Biochemist: The target is an Asp23/Gls24 family envelope stress response protein from Candidatus Bipolaricaulota: MARDEELIGESPEEGQISISRDVIATIAGLAAVDVAGVAPPRGGTMPRGEAVRRLVEVELSEGRVRLALKVGVLYGHAVQEVAQALQTRVKAEVEKMTALPVDEVNVEVVRVVFPEEGRRKGRSS

The starting antibody Fv, numbered sequentially along each chain, is: VH: QITLKESGPTLVKPTQTLTLTCTFSGFSLSTRGVVISWIRQPPGKALEWLALIFGNGSTLNNPSLKSRLTVTKDTSKNQVVLTMTNMDPVDTATYYCARARGNEGFDYWGQGTLVTVSS VL: DIQMTQSPSSLSTSVGDRVTITCRASQGVDDELAWYQQKPGKAPKLLIYEASNLRSGVASRFSGSGSGTDFTFTISSLQPEDVATYFCQQQYLLPFTFGQGTKLEIK

Computed backbone of the complex, before any changes:
């Protein structure tokens, strides 16, 4: 009565390619950096390529995804609108590319980035 | 001349909601790069940043205070209002409103108002 | 949160002496650091922004230097009116955070 133990290796779960947290974070990060009003969470330029995954923490449990993003916001943009656009775009791209349901996209604004105009003015008289 | 002034109650009981008004003059919150922040200082302790508001009405709150804080503006009156719920004796502090412009730090402060939270 | 640690916590020295106060951030803040003076019962007064830029109208005996995590505030020749508490503040990441302060006295 050992029901099909030789089928364990042929189960859909074993035949599927595992999607890593790093792949999910990269997809989410690439989507996030394209949202209008999003700025780097740290000084310098926006992360590119695989470095975008530093913006994202991924919790993957039982095939369900929860995401946390840390971003800056450019001065002059509506913070709530930027956060909502991030949630919508990141969820859509991750679900499209991975076919995994995204239960949550948490957005934490960690920095306000002001325009660079006037920086030379602040140094000169 | 740029000025800011805090007004509101000076004594609040635990669990009550605090409402403070910052009335400012000599600048517009719509001026490029300008934000107004609420900052508090418990007696003998370091300053703690609470929240900021942009000219477009967007706000950012210190996450350590979670959803206790609401900041709003009334542009026609040159006022910014802080609402802080569920006050506790640990919230006893001098409350300031302060202006920042770009990366120039908080260049103008109100005189501050001491709020005591006591049974 | 970025912790700002000042040294020393207090300092007693003589008129005319050079005063040095340090501020260390728990992580890099580039040059987005300000220094404030606060006298008892008064609001803070901004002296220096972006680590080294002296605010217009502030006496030239005040200066600041540093970047990243380590910052220094200097009074080149202490005056009687400089008795106050001095503190740093980072504006790099939210929440903005302040040093605990350095109380400066004249012996």
């Amino acid at each position: 009565m050992a029901r099909d133990e030789e089928l364990i290796g042929e189960s859909p779960e074993e035949g599927q390619i595992s999607i890593s947290r790093d792949v999910i974070a990269t997809i989410a990060g690439l989507a996030a950096v394209d949202v209008a009003g999003v700025a780097p969470p740290r000084g310098g330029t926006m992360p590119r390529g695989e470095a975008v995954r530093r913006l994202v923490e991924v919790e993957l449990s039982e095939g369900r995804v929860r995401l946390a993003l840390k971003v800056g916001v450019l001065y002059g943009h509506a913070v709530q609108e930027v956060a909502q656009a991030l949630q919508t775009r990141v969820k859509a791209e991750v679900e499209k590319m991975t076919a995994l349901p995204v239960d949550e996209v948490n957005v934490e604004v960690v920095r306000v980035v002001f325009p660079e105009e006037g920086r030379r003015k602040g140094r000169s008289s | 001349q740029i000025t800011l002034k805090e007004s509101g109650p000076t004594l609040v009981k635990p669990t009550q909601t605090l409402t403070l008004t910052c009335t400012f003059s000599g600048f517009s919150l719509s001026t490029r790069g300008v934000v107004i922040s609420w900052i508090r200082q418990p007696p003998g302790k370091a300053l703690e940043w609470l929240a900021l508001i942009f000219g477009n009405g967007s706000t950012l709150n210190n996450p350590s205070l979670k959803s206790r804080l609401t900041v709003t503006k009334d542009t026609s009156k040159n006022q910014v209002v802080l609402t802080m719920t569920n006050m506790d004796p640990v919230d006893t502090a001098t409350y300031y409103c302060a202006r920042a412009r770009g990366n120039e730090g908080f260049d103008y402060w109100g005189q501050g108002t001491l709020v005591t939270v006591s049974s | 949160d970025i912790q700002m640690t000042q040294s020393p916590s207090s300092l007693s020295t003589s008129v005319g002496d050079r005063v040095t106060i340090t501020c260390r951030a728990s992580q890099g803040v580039d040059d987005e650091l300000a220094w404030y003076q606060q006298k008892p019962g008064k609001a803070p007064k901004l002296l220096i922004y972006e680590a080294s830029n002296l605010r217009s109208g502030v006496a030239s005996r005040f200066s600041g230097s540093g970047s990243g995590t380590d910052f220094t505030f200097t009074i080149s020749s202490l005056q009687p009116e400089d008795v106050a508490t001095y503190f740093c503040q980072q504006q790099y990441l939210l929440p903005f955070t302040f040093g605990q302060g350095t109380k400066l006295e004249i012996k």

Where does it sit?

Structural biologist: The heavy chain covers target Y75, V79 and F114, while the light chain meets target R42, G43, V110 and R111. Every structure and outcome here is computed, with nothing measured in a lab.

Biochemist: In the first round, would heavy N56P improve the binder?

Structural biologist: Probably not; it looks far worse. In CDR-H2, heavy N56 hydrogen-bonds to the backbone of target H77. Proline cannot donate such a bond and restricts the loop, which may explain why no reliable pose emerges.

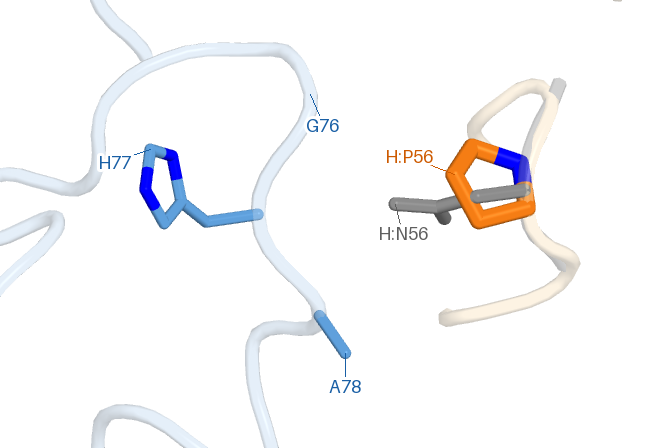
Heavy N56P beside target G76, H77 and A78, with the old side chain gray, the new one orange and target residues blue. Here and below, any dashes link polar atoms that lie close in one sampled model; only those that persist from model to model count as bonds in the text.

Biochemist: Does heavy N56S with light Y49K outperform the running best?

Structural biologist: No, it is predicted to fall far short, again without a trustworthy pose. Serine may be too short to reach target H77. Light Y49, in the framework, has no consistent target contact, but its mutation could share the blame.

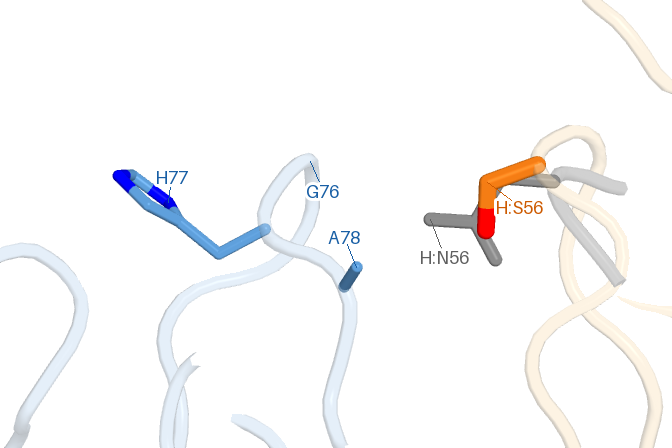
Heavy N56S beside target G76, H77 and A78.

Biochemist: Would heavy E104R be a step backward?

Structural biologist: No, a large predicted step forward, and it becomes the running best. Neither side chain at this CDR-H3 position holds a target contact. Elsewhere, heavy R32 gains packing against target P115, light Y92 gains a backbone hydrogen bond to target R111, and heavy L60 leaves target V79. Reversing the charge may act indirectly; the contacts don't show how.

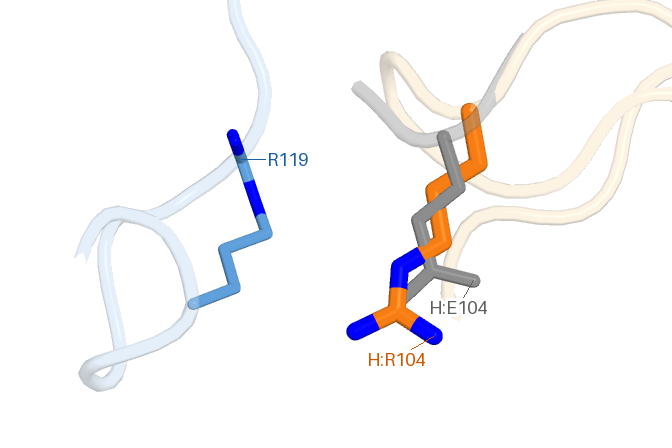
Heavy E104R with target R119.

Biochemist: Should light Y92S with light L94M count as a downgrade?

Structural biologist: Yes, a severe predicted downgrade, with no dependable pose. In CDR-L3, light Y92 lies against target R42, G43 and R111 and hydrogen-bonds to the latter two. Light L94 packs against target V110 and pairs with its backbone. Serine gives up the broad ring and methionine is more flexible than leucine, so either could unsettle this patch.

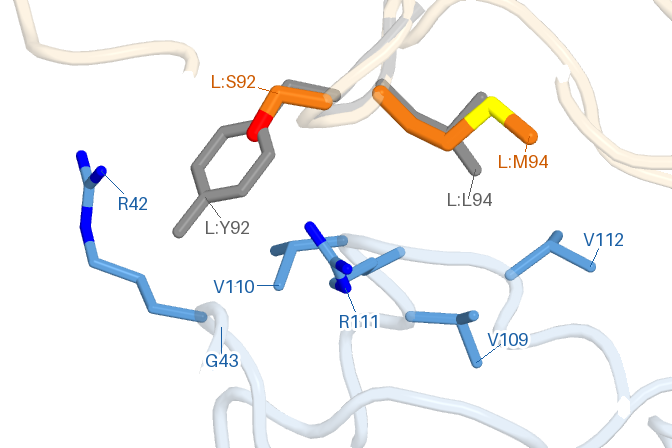
Light Y92S and L94M, laid onto the earlier design's pose, with target R42, G43 and V109 to V112.

Biochemist: Would heavy F54M with heavy R104T make it better?

Structural biologist: Probably, yes, and both carry forward. Heavy F54 touches target Y75, V79 and V112; methionine keeps Y75 and V112, perhaps adapting better to this hydrophobic surface. Heavy T104 has no stable contact either. Neither mutation can take sole credit, but arginine there appears dispensable.

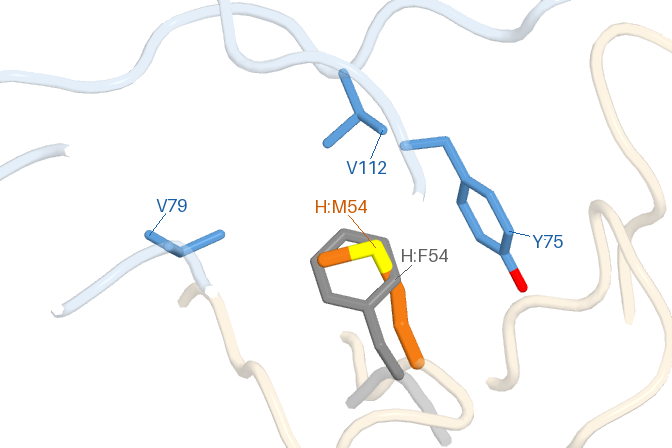
Heavy F54M with target Y75, V79 and V112.

Biochemist: Is it fair to say heavy G33N with light L93D beats the running best?

Structural biologist: No, it underperforms in the prediction. Heavy N33 trades glycine's backbone hydrogen bond to target Y75 for packing against target F114. Light L93 rests on target V110 and R111, whereas aspartate only grazes P41 and V110. A short, charged group plausibly substitutes poorly for leucine's nonpolar surface.

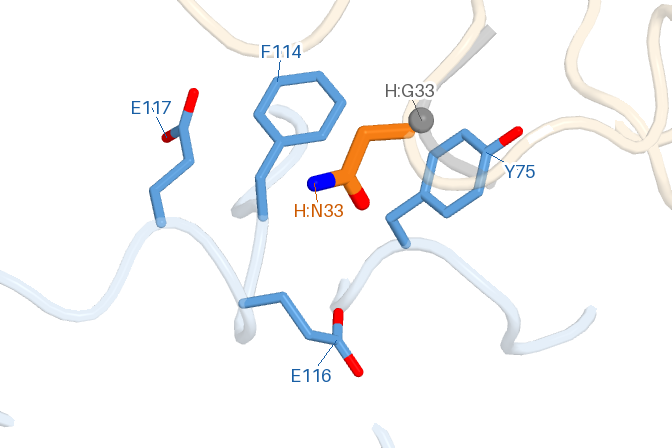
Heavy G33N with target Y75, F114, E116 and E117.

Biochemist: Would light D30E with light F96W set the binder back?

Structural biologist: No, predicted binding improves, making this the running best. Light D30 only brushes target G43, while glutamate, one carbon longer, hydrogen-bonds to its backbone. Light F96 has no lasting contact, while the larger tryptophan reaches target F114. Extra reach may help at either position.

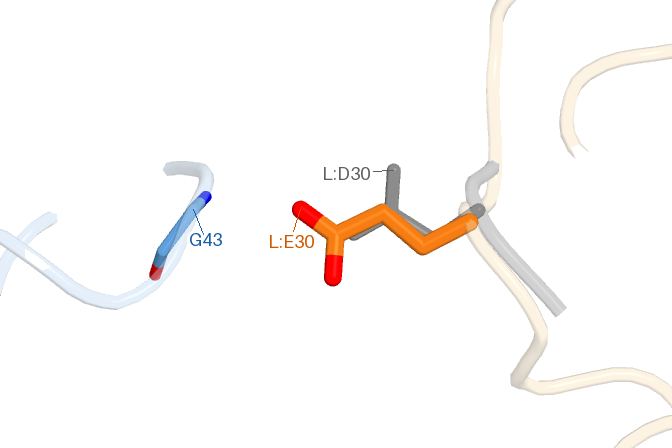
Light D30E with target G43.

Biochemist: Is heavy G102P with light L93G a downgrade?

Structural biologist: Yes, a large one, as modelled. In CDR-H3, proline packs against target F114, which glycine only skims, but light W96 loses that contact. Light G93 gives up leucine's packing against target R42, V110 and R111. Lost packing and a stiffer loop could both contribute.

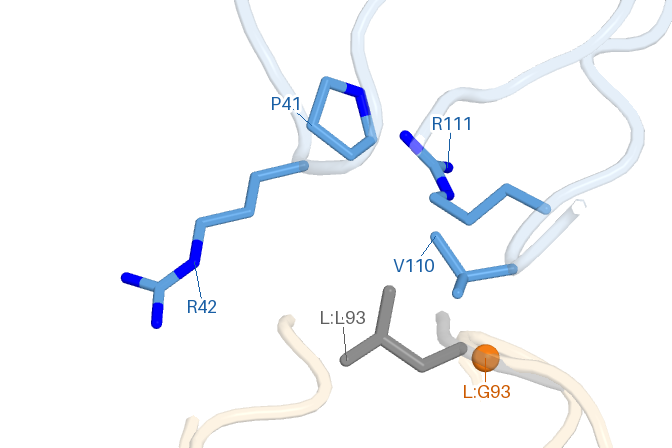
Light L93G with target P41, R42, V110 and R111.

Biochemist: Would heavy V35M with light E32N help?

Structural biologist: Probably not; it looks unchanged, so neither is kept. Methionine, like valine, lies against target Y75 and F114, and neither residue at light 32 engages the target consistently. Changes elsewhere may cancel: light D31 gains a salt bridge to target K121, while light W96 loses target F114.

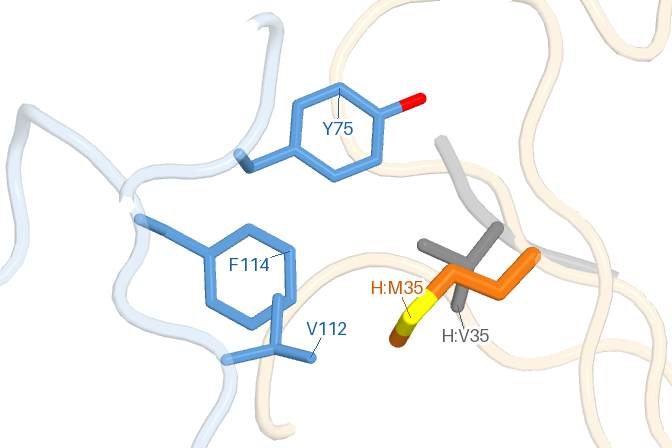
Heavy V35M with target Y75, V112 and F114.

Biochemist: Does heavy L60M outperform the running best?

Structural biologist: No, its predicted binding is worse. Leucine touches target V109, and methionine touches both V109 and V79. The contacts don't explain the decline.

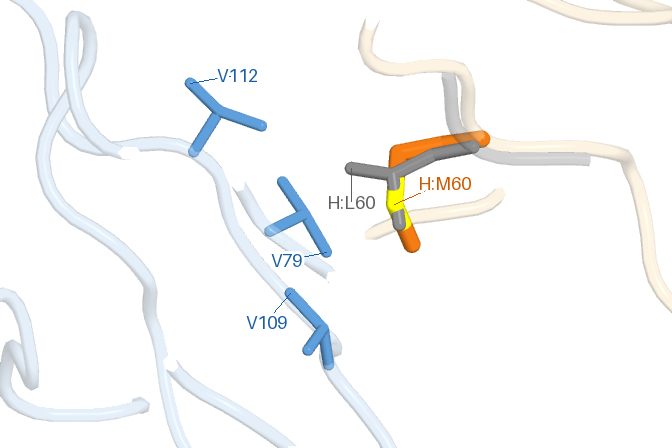
Heavy L60M with target V79, V109 and V112.

Biochemist: Would heavy G102I with light E30T be a step backward?

Structural biologist: Yes, modelled binding worsens sharply. Isoleucine reaches target Y75 and V112, but heavy V34 and V35 lose their hold on Y75, suggesting that the added bulk displaces CDR-H1. Light T30 also swaps glutamate's hydrogen bond to target G43 for one to target R119.

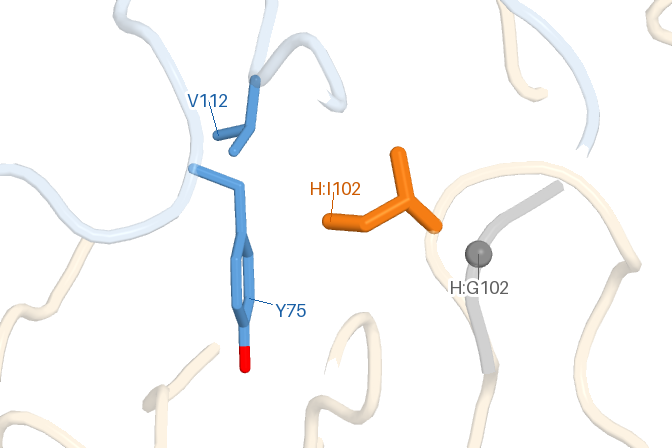
Heavy G102I with target Y75 and V112, the old binder laid onto the new pose.

Biochemist: Should we consider heavy V34Y a downgrade?

Structural biologist: Yes, a predicted downgrade. Tyrosine keeps valine's backbone hydrogen bond to target Y75, but heavy T31 and G33 lose theirs, and heavy V35 loses its packing there. The large ring probably shifts the surrounding loop.

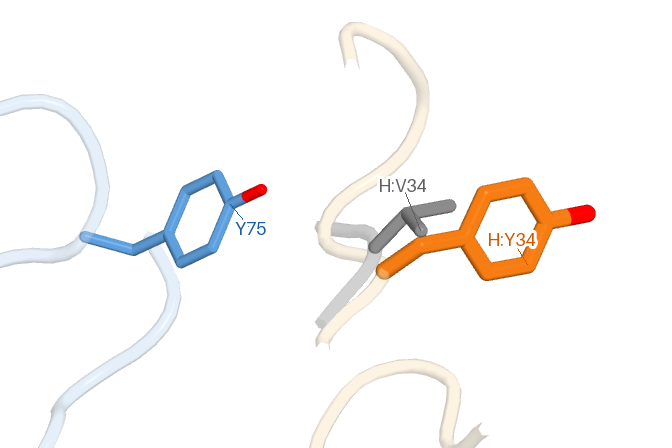
Heavy V34Y with target Y75.

Biochemist: Would heavy V34F with heavy G102L improve things?

Structural biologist: Probably not; this round looks far worse. Leucine packs against target Y75, V112 and F114, yet heavy F34 loses the backbone bond to Y75, and heavy T31 and V35 lose their contacts with it too. Bulk at either position may disturb CDR-H1.

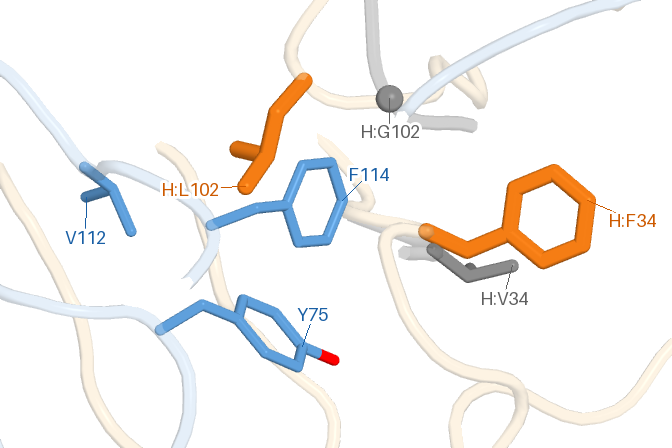
Heavy G102L and V34F with target Y75, V112 and F114, the old binder laid onto the new pose.

Biochemist: Does heavy G33F with light Q27Y beat the running best?

Structural biologist: No, it is predicted to be on par, and neither is kept. Heavy F33 exchanges glycine's backbone bond for packing against target Y75, F114 and P115. Light Y27 preserves the hydrogen bond to target R42 and adds packing. Contacts lost by heavy T31, heavy R32 and light W96 may offset those gains.

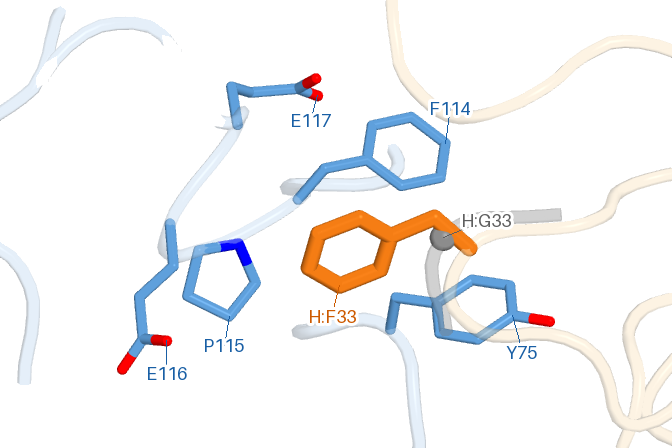
Heavy G33F with target Y75 and F114 to E117.

Biochemist: Which design is best overall?

Structural biologist: The one carrying heavy F54M and E104T with light D30E and F96W, predicted to bind far better than the start: VH: QITLKESGPTLVKPTQTLTLTCTFSGFSLSTRGVVISWIRQPPGKALEWLALIMGNGSTLNNPSLKSRLTVTKDTSKNQVVLTMTNMDPVDTATYYCARARGNTGFDYWGQGTLVTVSS VL: DIQMTQSPSSLSTSVGDRVTITCRASQGVEDELAWYQQKPGKAPKLLIYEASNLRSGVASRFSGSGSGTDFTFTISSLQPEDVATYFCQQQYLLPWTFGQGTKLEIK

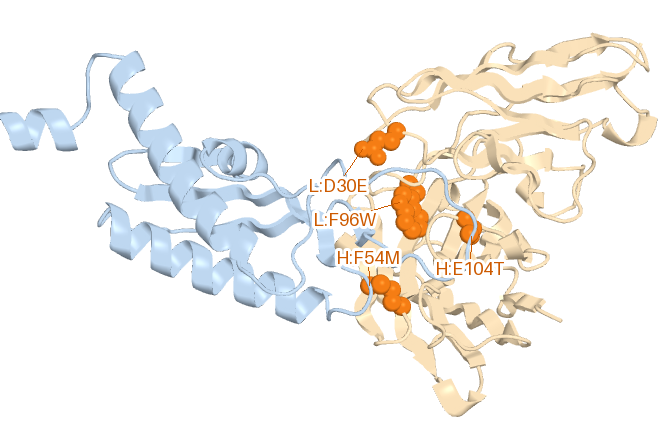
The whole final complex, target pale blue and binder pale orange, with side chains that differ from the start as orange spheres.

Biochemist: So what does this target want from a binder?

Structural biologist: The predictions favor surrounding target Y75 with backbone hydrogen bonds from heavy T31, G33 and V34, and nonpolar side chains at heavy 35 and 54. Polar heavy N56 and S58 bond to the nearby target backbone, and leucine suits heavy 60, against target V109.

On the light chain, they favor a hydrogen-bonding residue at 27, glutamate at 30 and tyrosine at 92 around target R42 and G43. Leucines at 93 and 94 cover target V110 and R111, and tryptophan at 96 reaches target F114.

They disfavor glutamate at heavy 104, aromatic rings at heavy 34, replacing heavy N56 or G102, and shrinking light Y92 or L93, though several of these lessons rest on paired mutations. Extra packing tends not to pay when it loosens the hold on target Y75.